# Designing a minibinder against a putative cysteine synthase

A glutamine stood out at this site on the putative cysteine synthase of Sinorhizobium fredii: a polar side chain sharing a helix with hydrophobic isoleucine and leucine, just ahead of a loop rich in proline and glycine.

Target sequence: MLHTTVTQLIGQTPVMSIDVPGRNATLVLKIEKNNPGGSMKDRMARSMVIAALQDGRLPPGGTIVESSSGNTGTGLALAALEFGLRFIAVVDHHAAPDKIRMMRALGAEIRYVEGDFREDEVAVVERQRLAAQLGAQLPGALFMNQSDNPANPEGYTGLVDELVAQLPDGIDAFVGCVGTGGSMTGISQRLKRNNPAVRTIAVEPAGSIVFGKPGHPYYQSGTGTPAGDEVGKVLDYGCIDEGVQVTDTQAFETARYIARRKGLLVGGSTGGAIYKALEFIGAGKLTGTVVTTVADGGEKYLGTIFDEEWMAKRRLLDPAIAAQLDGWLFGKARAA

Starting binder, 116 residues: SPEELFKQAYEYLLMGRFEEALKILEEVVKINPDHPRALYNIAAVHFWQGNTEKSIETFERAIEVDPSNVLYWAWLAFLLYRTGRPEEARKVLEEGLQRFPESERLKELLERLKKE

Backbone model:
Amino acid sequence: MLHTTVTQLIGQTPVMSIDVPGRNATLVLKIEKNNPGGSMKDRMARSMVIAALQDGRLPPGGTIVESSSGNTGTGLALAALEFGLRFIAVVDHHAAPDKIRMMRALGAEIRYVEGDFREDEVAVVERQRLAAQLGAQLPGALFMNQSDNPANPEGYTGLVDELVAQLPDGIDAFVGCVGTGGSMTGISQRLKRNNPAVRTIAVEPAGSIVFGKPGHPYYQSGTGTPAGDEVGKVLDYGCIDEGVQVTDTQAFETARYIARRKGLLVGGSTGGAIYKALEFIGAGKLTGTVVTTVADGGEKYLGTIFDEEWMAKRRLLDPAIAAQLDGWLFGKARAA
Amino acid sequence: SPEELFKQAYEYLLMGRFEEALKILEEVVKINPDHPRALYNIAAVHFWQGNTEKSIETFERAIEVDPSNVLYWAWLAFLLYRTGRPEEARKVLEEGLQRFPESERLKELLERLKKE
Repeated sequence: MLHTTVTQLIGQTPVMSIDVPGRNATLVLKIEKNNPGGSMKDRMARSMVIAALQDGRLPPGGTIVESSSGNTGTGLALAALEFGLRFIAVVDHHAAPDKIRMMRALGAEIRYVEGDFREDEVAVVERQRLAAQLGAQLPGALFMNQSDNPANPEGYTGLVDELVAQLPDGIDAFVGCVGTGGSMTGISQRLKRNNPAVRTIAVEPAGSIVFGKPGHPYYQSGTGTPAGDEVGKVLDYGCIDEGVQVTDTQAFETARYIARRKGLLVGGSTGGAIYKALEFIGAGKLTGTVVTTVADGGEKYLGTIFDEEWMAKRRLLDPAIAAQLDGWLFGKARAA
Repeated sequence: SPEELFKQAYEYLLMGRFEEALKILEEVVKINPDHPRALYNIAAVHFWQGNTEKSIETFERAIEVDPSNVLYWAWLAFLLYRTGRPEEARKVLEEGLQRFPESERLKELLERLKKE
């Protein structure tokens, strides 16, 4: 297909398999880092903008506003360019400079929250407040509000339709990261509509509060709900069979492992999802076709996850993780 | 039914499957040639695919069918302006403002044209 716009390049992402024959399972990776904005968030950004334009909340030539310095911000910047909109990204001074530069290169206006923000909890609340304020006060503006926007999870139904076509023998489980809950909800609801027996497992960082565990700081970006923030209203707990936590060490060492063993640079949240999928496979809790997403690429984390000094300084290195992954992938029960 | 088809097309729109959405929306228009929501979405999809002349023609048709929807006027004016036809955009906005004299959207677009 010859496409004429960048948003037409969103989706139709490939799958890659990792066989685990000693465990009667195949781990399938949906390569969402191949989206033009570099992440699966492109799908929900397009969906949210289309919905707002179609129902008249957002006028032609209007302004979209969102609190994001990450993948959602990049996806909205792309959608804004394509649909002829302005985009204001509300950020704080903790935002990574390269992520800000990427959004500016795509035409986003950057708005910094004011004040002395010593804790992430305070900055998150103020970013959300400013984004809502701008959406309400600026003529022709709309706060996208990804955590409470039904077009967020609706943006992922196409991902599932692609998976069903790519995997005609069926899908036995989905292991996904949970941040706002949009992708976890949208993917899980659609999978269960097709097959109510599919297992859906949500992975959050240790220290995230999505499944009621005590909050504490964590390094995984783009996933989880930190203490002091609210769980996304779009999250449907009813479509999730199990919620589990993954440590930063487990997630990041798995990302490093996959890079070295498969040549695939994945982000930290993907490392977490892969770790948990393999743990469940290794324990015999999951068999058959187990799907997870490569939500974004490791190229964004070269100065962190893939920097030995950065990892060592934060006490995140653990060579036992690679051995554990080897045991799950290549170990074989003698009676099997 | 045209409404069931329209709902199916809308799902494809949210997925970004514009070619599939267009096929279904065109079936809706075959059943009801004056279906304004189908015409609106056909026009929007043509714009998003870079088919500017088809988009403009289809918005003009949507206005003929339902001149009471200010959003169609705003879209047509925006498209004409964005594609280098500011005099035509101004005419659309002036005609739209005769129908919708209190429309802040049309007033805002007209002000932008006067400054440029």

That glutamine, target Q54, was surrounded by binder Y10 from helix 1 and Y40, N41 and W48 from helix 3. Binder helices 5 and 7 lay against the target loop around P60. All structures and outcomes here were computed, and none was measured experimentally. Each design was made from the best so far, the current lead, and compared with it.

1. Think of K7→R + E11→K as a slight downgrade to predicted binding. On binder helix 1, E11 had formed a salt bridge with target R190, which the positively charged lysine could not replace. Position 7 made no lasting contact in either form, so the lost bridge was the likelier cause. The starting binder remained the current lead.

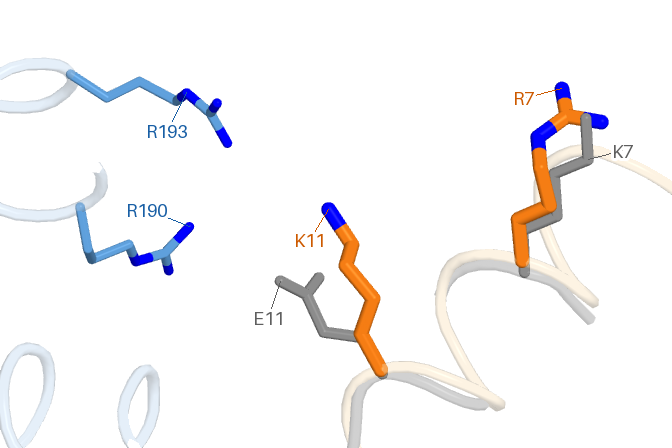
Binder E11→K + K7→R near target R190 and R193, with old side chains in gray, new ones in orange and target residues in blue. Dashes in these pictures mark polar contacts in a single prediction; the discussion ignores those that don't recur across predictions.

2. Once E11→K + I24→R + I31→E + A44→L were in the sequence, predicted affinity was far higher. On binder helix 3, A44 had grazed target Q54, and leucine lightly reached L53 too. Binder positions 24 and 31, on helix 2, stayed off the interface; the bridge to target R190 vanished, and binder L14 lost its packing against target I50. Leucine may have filled spare room, but the contacts did not explain so large a gain, and no mutation could be credited alone. All four were carried forward.

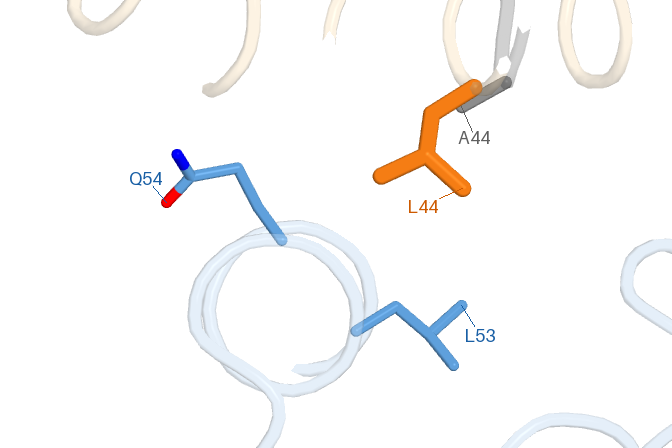
Binder A44→L beside target L53 and Q54.

3. With K7→R + R112→Y, the modelled binder appeared to hold the target less tightly. R112, on binder helix 7, had donated a hydrogen bond to the backbone of target G61, whereas tyrosine found no stable partner. Gains elsewhere, including a salt bridge from binder K11 to target E154, evidently did not compensate, and the mutations were dropped.

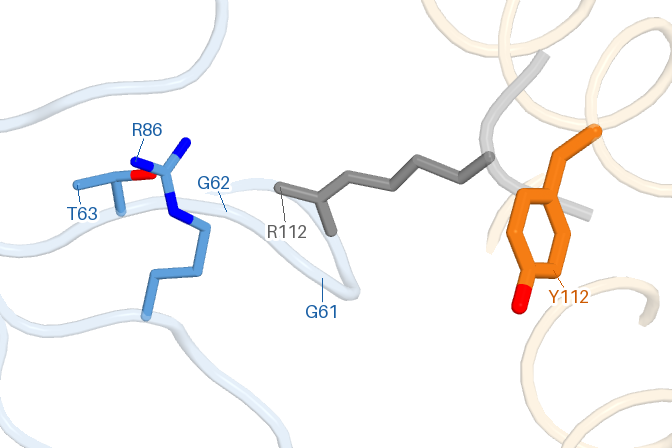
Binder R112→Y near target G61, G62, T63 and R86.

4. Think of F6→W + K7→R as roughly neutral for predicted binding. Neither helix 1 position engaged the target before or after. Elsewhere, binder L14 regained target I50 while binder R17 lost its bridge to target D161, among shifts that may have cancelled out. The current lead stood.

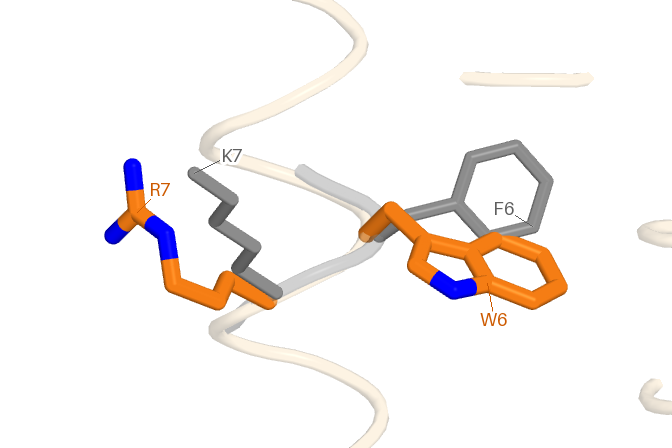
Binder F6→W + K7→R, with no target residue near enough to draw.

5. Once K7→R + L71→F were in place, computed affinity was lower. L71, on binder helix 5, had only brushed target G56 and P60, while phenylalanine rested against G56 and P59. The added contact did not explain the decline, though a rigid ring might have fitted this loop awkwardly. Neither mutation was kept.

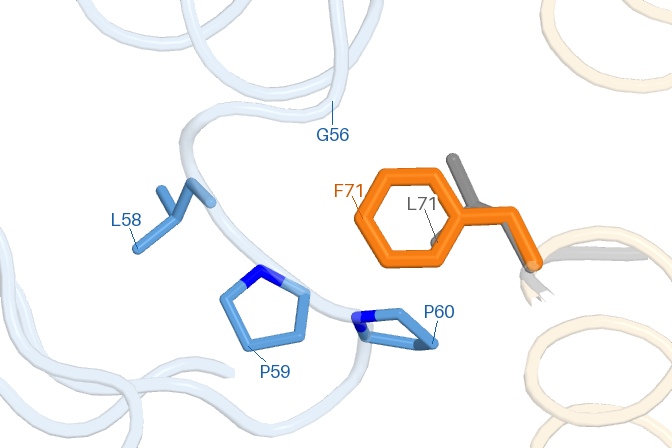
Binder L71→F beside target G56, L58, P59 and P60.

6. With K7→R + R112→Q, the binder was predicted to hold on about as tightly, and the current lead stayed. Glutamine also gave up the hydrogen bond to target G61, while binder R105 gained one to the backbone of target P60. Losing the G61 bond therefore seemed tolerable, and probably did not by itself explain design 3.

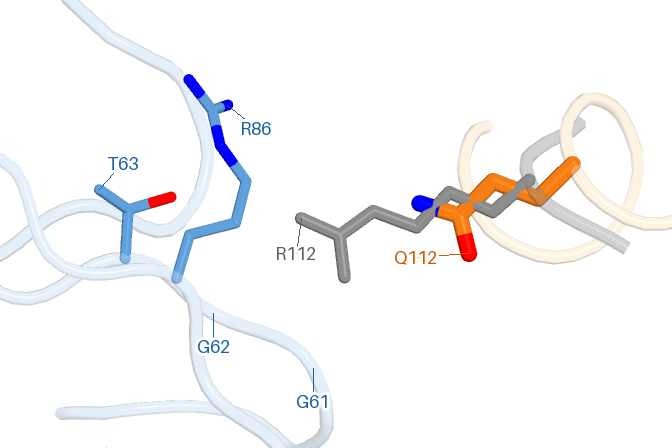
Binder R112→Q near target G61, G62, T63 and R86.

7. Think of K7→R + A74→G as a downgrade to modelled binding. The methyl group of A74, on binder helix 5, had sat against the ring of target P60, which glycine scarcely reached. Binder F47 and Q49 also lost their contacts with target F83 and T4. Glycine plausibly removed a snug nonpolar contact and loosened the helix. The pair was discarded.

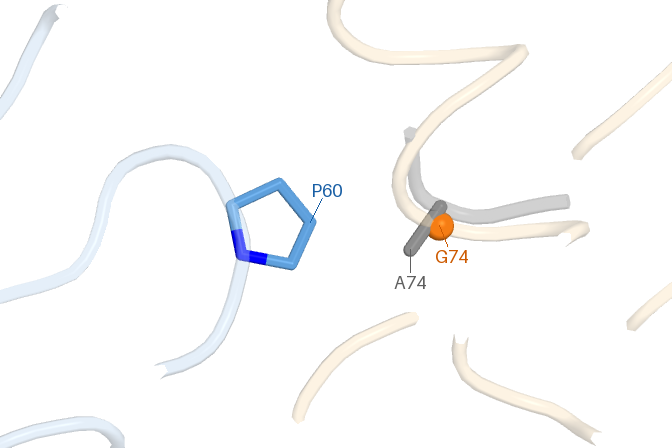
Binder A74→G beside target P60.

8. Once K7→R + Y40→W were in the sequence, predicted affinity was higher. On binder helix 3, tyrosine had hydrogen-bonded to the backbone of target L53. Tryptophan bonded to the backbone of Q54 instead and also lay against that residue, its indole offering both a donor and a broad face. Binder R7 remained out of contact, making tryptophan the likelier contributor. Both mutations entered the current lead.

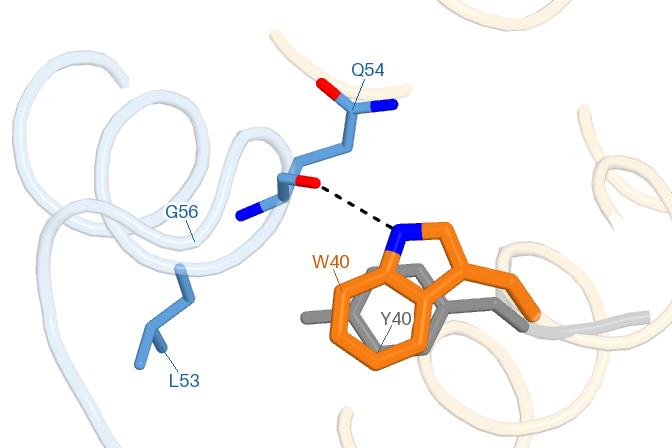
Binder Y40→W beside target L53, Q54 and G56.

9. With W40→Y + L71→V, the modelled binder appeared to grip less tightly. Tyrosine moved the hydrogen bond back to target L53, although it still leaned on Q54, and the shorter valine lost leucine's faint contact with target G56. Either change could have mattered, and neither was retained.

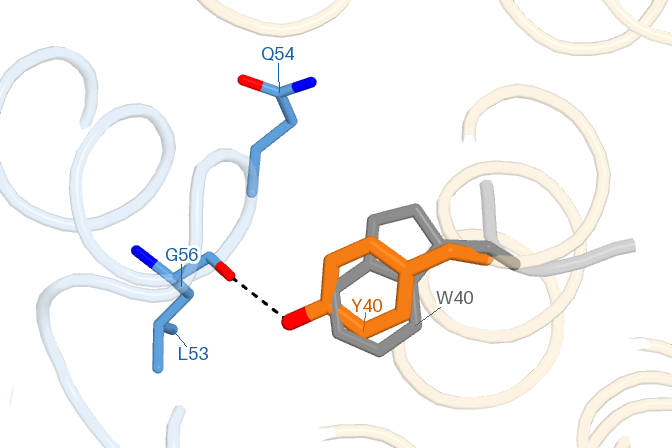
Binder W40→Y beside target L53, Q54 and G56.

10. Think of W40→Y + R82→Y as a step down in predicted binding. Binder Y40 bonded to target L53 and lost the packing against Q54. On binder helix 5, R82 had skimmed target L81, E82 and G84, whereas tyrosine skimmed only G84. Sharing this decline with design 9 cast suspicion on the removal of tryptophan. The current lead was unchanged.

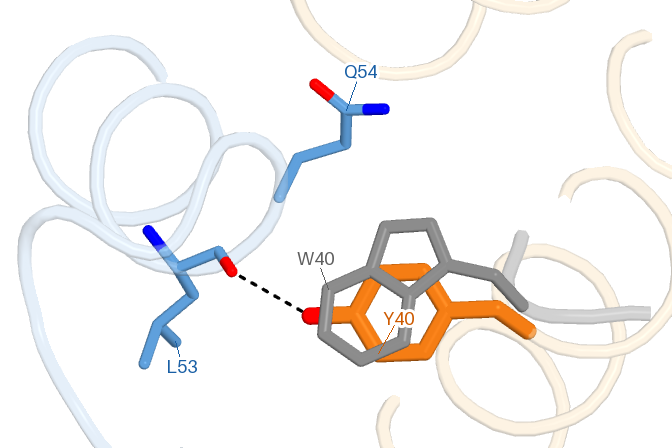
Binder W40→Y beside target L53 and Q54.

11. Once L14→I + W40→Y were in place, computed affinity was essentially unchanged. On binder helix 1, leucine had covered target S47, I50, A51 and E154; isoleucine, which branches nearer the backbone, kept only S47 and E154. Binder Y40 again bonded to target L53. Binder Y10 shifted from target Q54 to A51 and a hydrogen bond with E154, perhaps offsetting the losses. The mutations were not adopted.

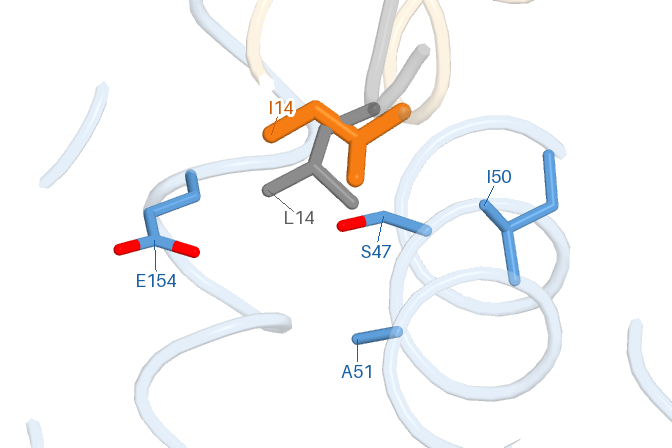
Binder L14→I among target S47, I50, A51 and E154.

12. With W48→F, the binder was predicted to hold the target more tightly. Both rings, on binder helix 3, met the hydrophobic patch of target I50, L53 and F83, but binder L44 now settled against target Q54. The smaller, wholly nonpolar ring may have let the helix seat more closely. Made alone, this mutation earned the credit and joined the current lead.

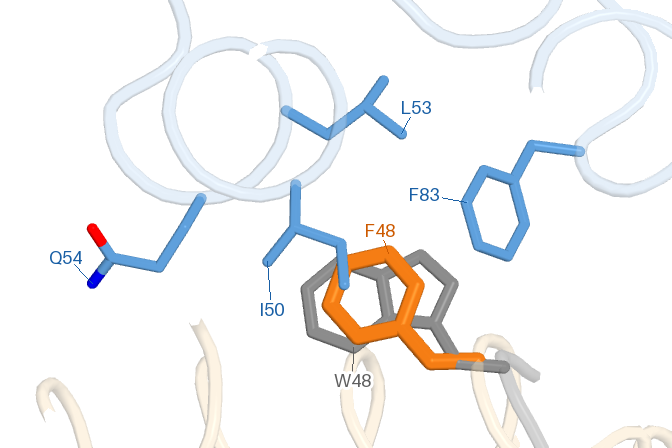
Binder W48→F among target I50, L53, Q54 and F83.

13. Think of R17→K + W40→Y + F48→W as a large downgrade to predicted binding. In the binder loop after helix 1, lysine preserved the salt bridge to target D161. Binder Y40 bonded to the backbones of target L53 and Q54 without tryptophan's packing, and binder W48 traded target L53 for Q54. Binder L14 and M15 also lost packing. The aromatic reversions were plausible causes, though lysine could not be cleared, and all three were dropped.

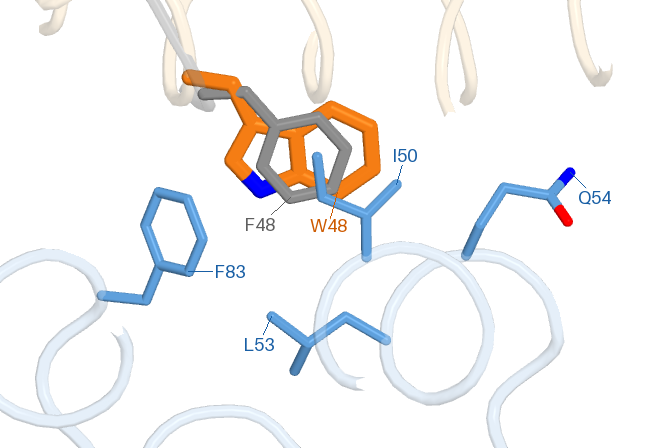
Binder F48→W among target I50, L53, Q54 and F83.

14. Once W40→Y + F48→W + L71→R were in the sequence, expected affinity was lower. Arginine went beyond leucine's glancing contacts, resting on target G56 and bonding to the backbone of D55. However, binder positions 40 and 48 lost packing against target Q54 and L53 respectively, which may have outweighed that gain. The current lead held.

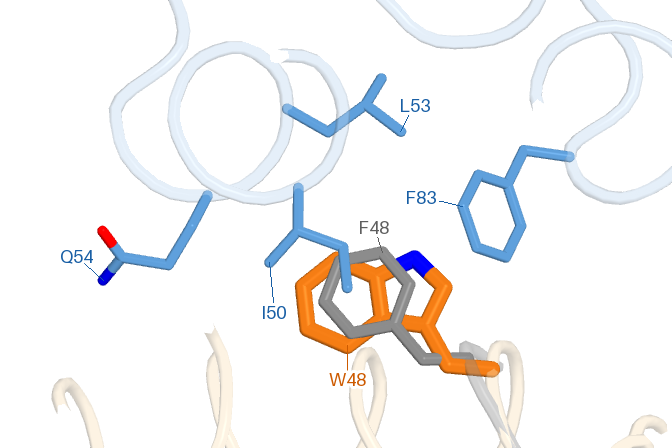
Binder F48→W beside target I50, L53, Q54 and F83.

15. With W40→Y + F48→W + Q49→L, the modelled binder appeared to bind far less tightly. On binder helix 3, Q49 had made a backbone hydrogen bond with target T4, whereas leucine merely brushed T4 and Q8. Binder Y40 bonded to target L53, and binder W48 kept the hydrophobic patch while adding a backbone bond to target Q8. Binder Y10 and L44 came away from target Q54, and binder F47 from target F83, suggesting a wider change in seating. None of these mutations was kept.

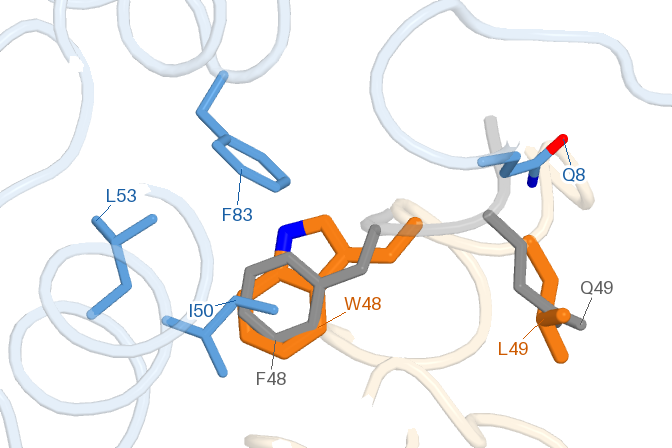
Binder F48→W + Q49→L near target Q8, I50, L53 and F83.

Design 12 was the best overall, with a confidently modelled interface and far better predicted binding than the start. It carried K7→R + E11→K + I24→R + I31→E + Y40→W + A44→L + W48→F.

Final sequence: SPEELFRQAYKYLLMGRFEEALKRLEEVVKENPDHPRALWNIALVHFFQGNTEKSIETFERAIEVDPSNVLYWAWLAFLLYRTGRPEEARKVLEEGLQRFPESERLKELLERLKKE

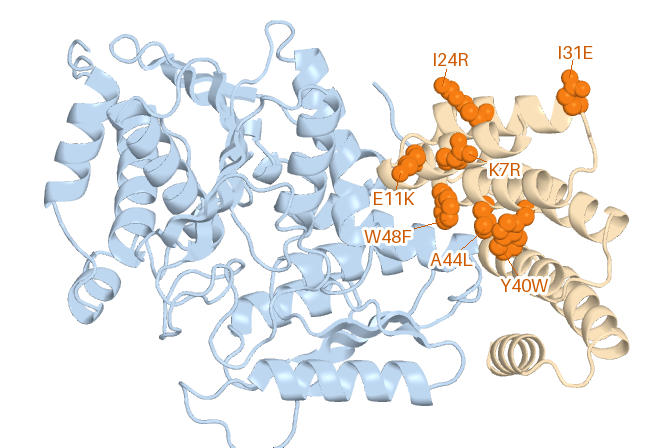
The whole final complex, with the target pale blue, the binder pale orange and side chains that differ from the start as orange spheres.

The predictions favored a binder whose helix 3 fitted closely around target Q54 and the I50, L53 and F83 patch. That meant phenylalanine over tryptophan at binder position 48, probably tryptophan at 40, and possibly leucine at 44, which arrived with other mutations. Around this center, nonpolar binder L14 and M15 covered the target helices, positive K11 and R17 paired with target E154 and D161, and binder A74, W75 and F78 enclosed target P60.

The predictions disfavored designs with glycine at binder position 74, leucine at 49, tyrosine at 82 or 112, or any tested replacement of L71, although none of these was tried alone. Close fit near target Q54 seemed to matter more than extra contacts at the rim.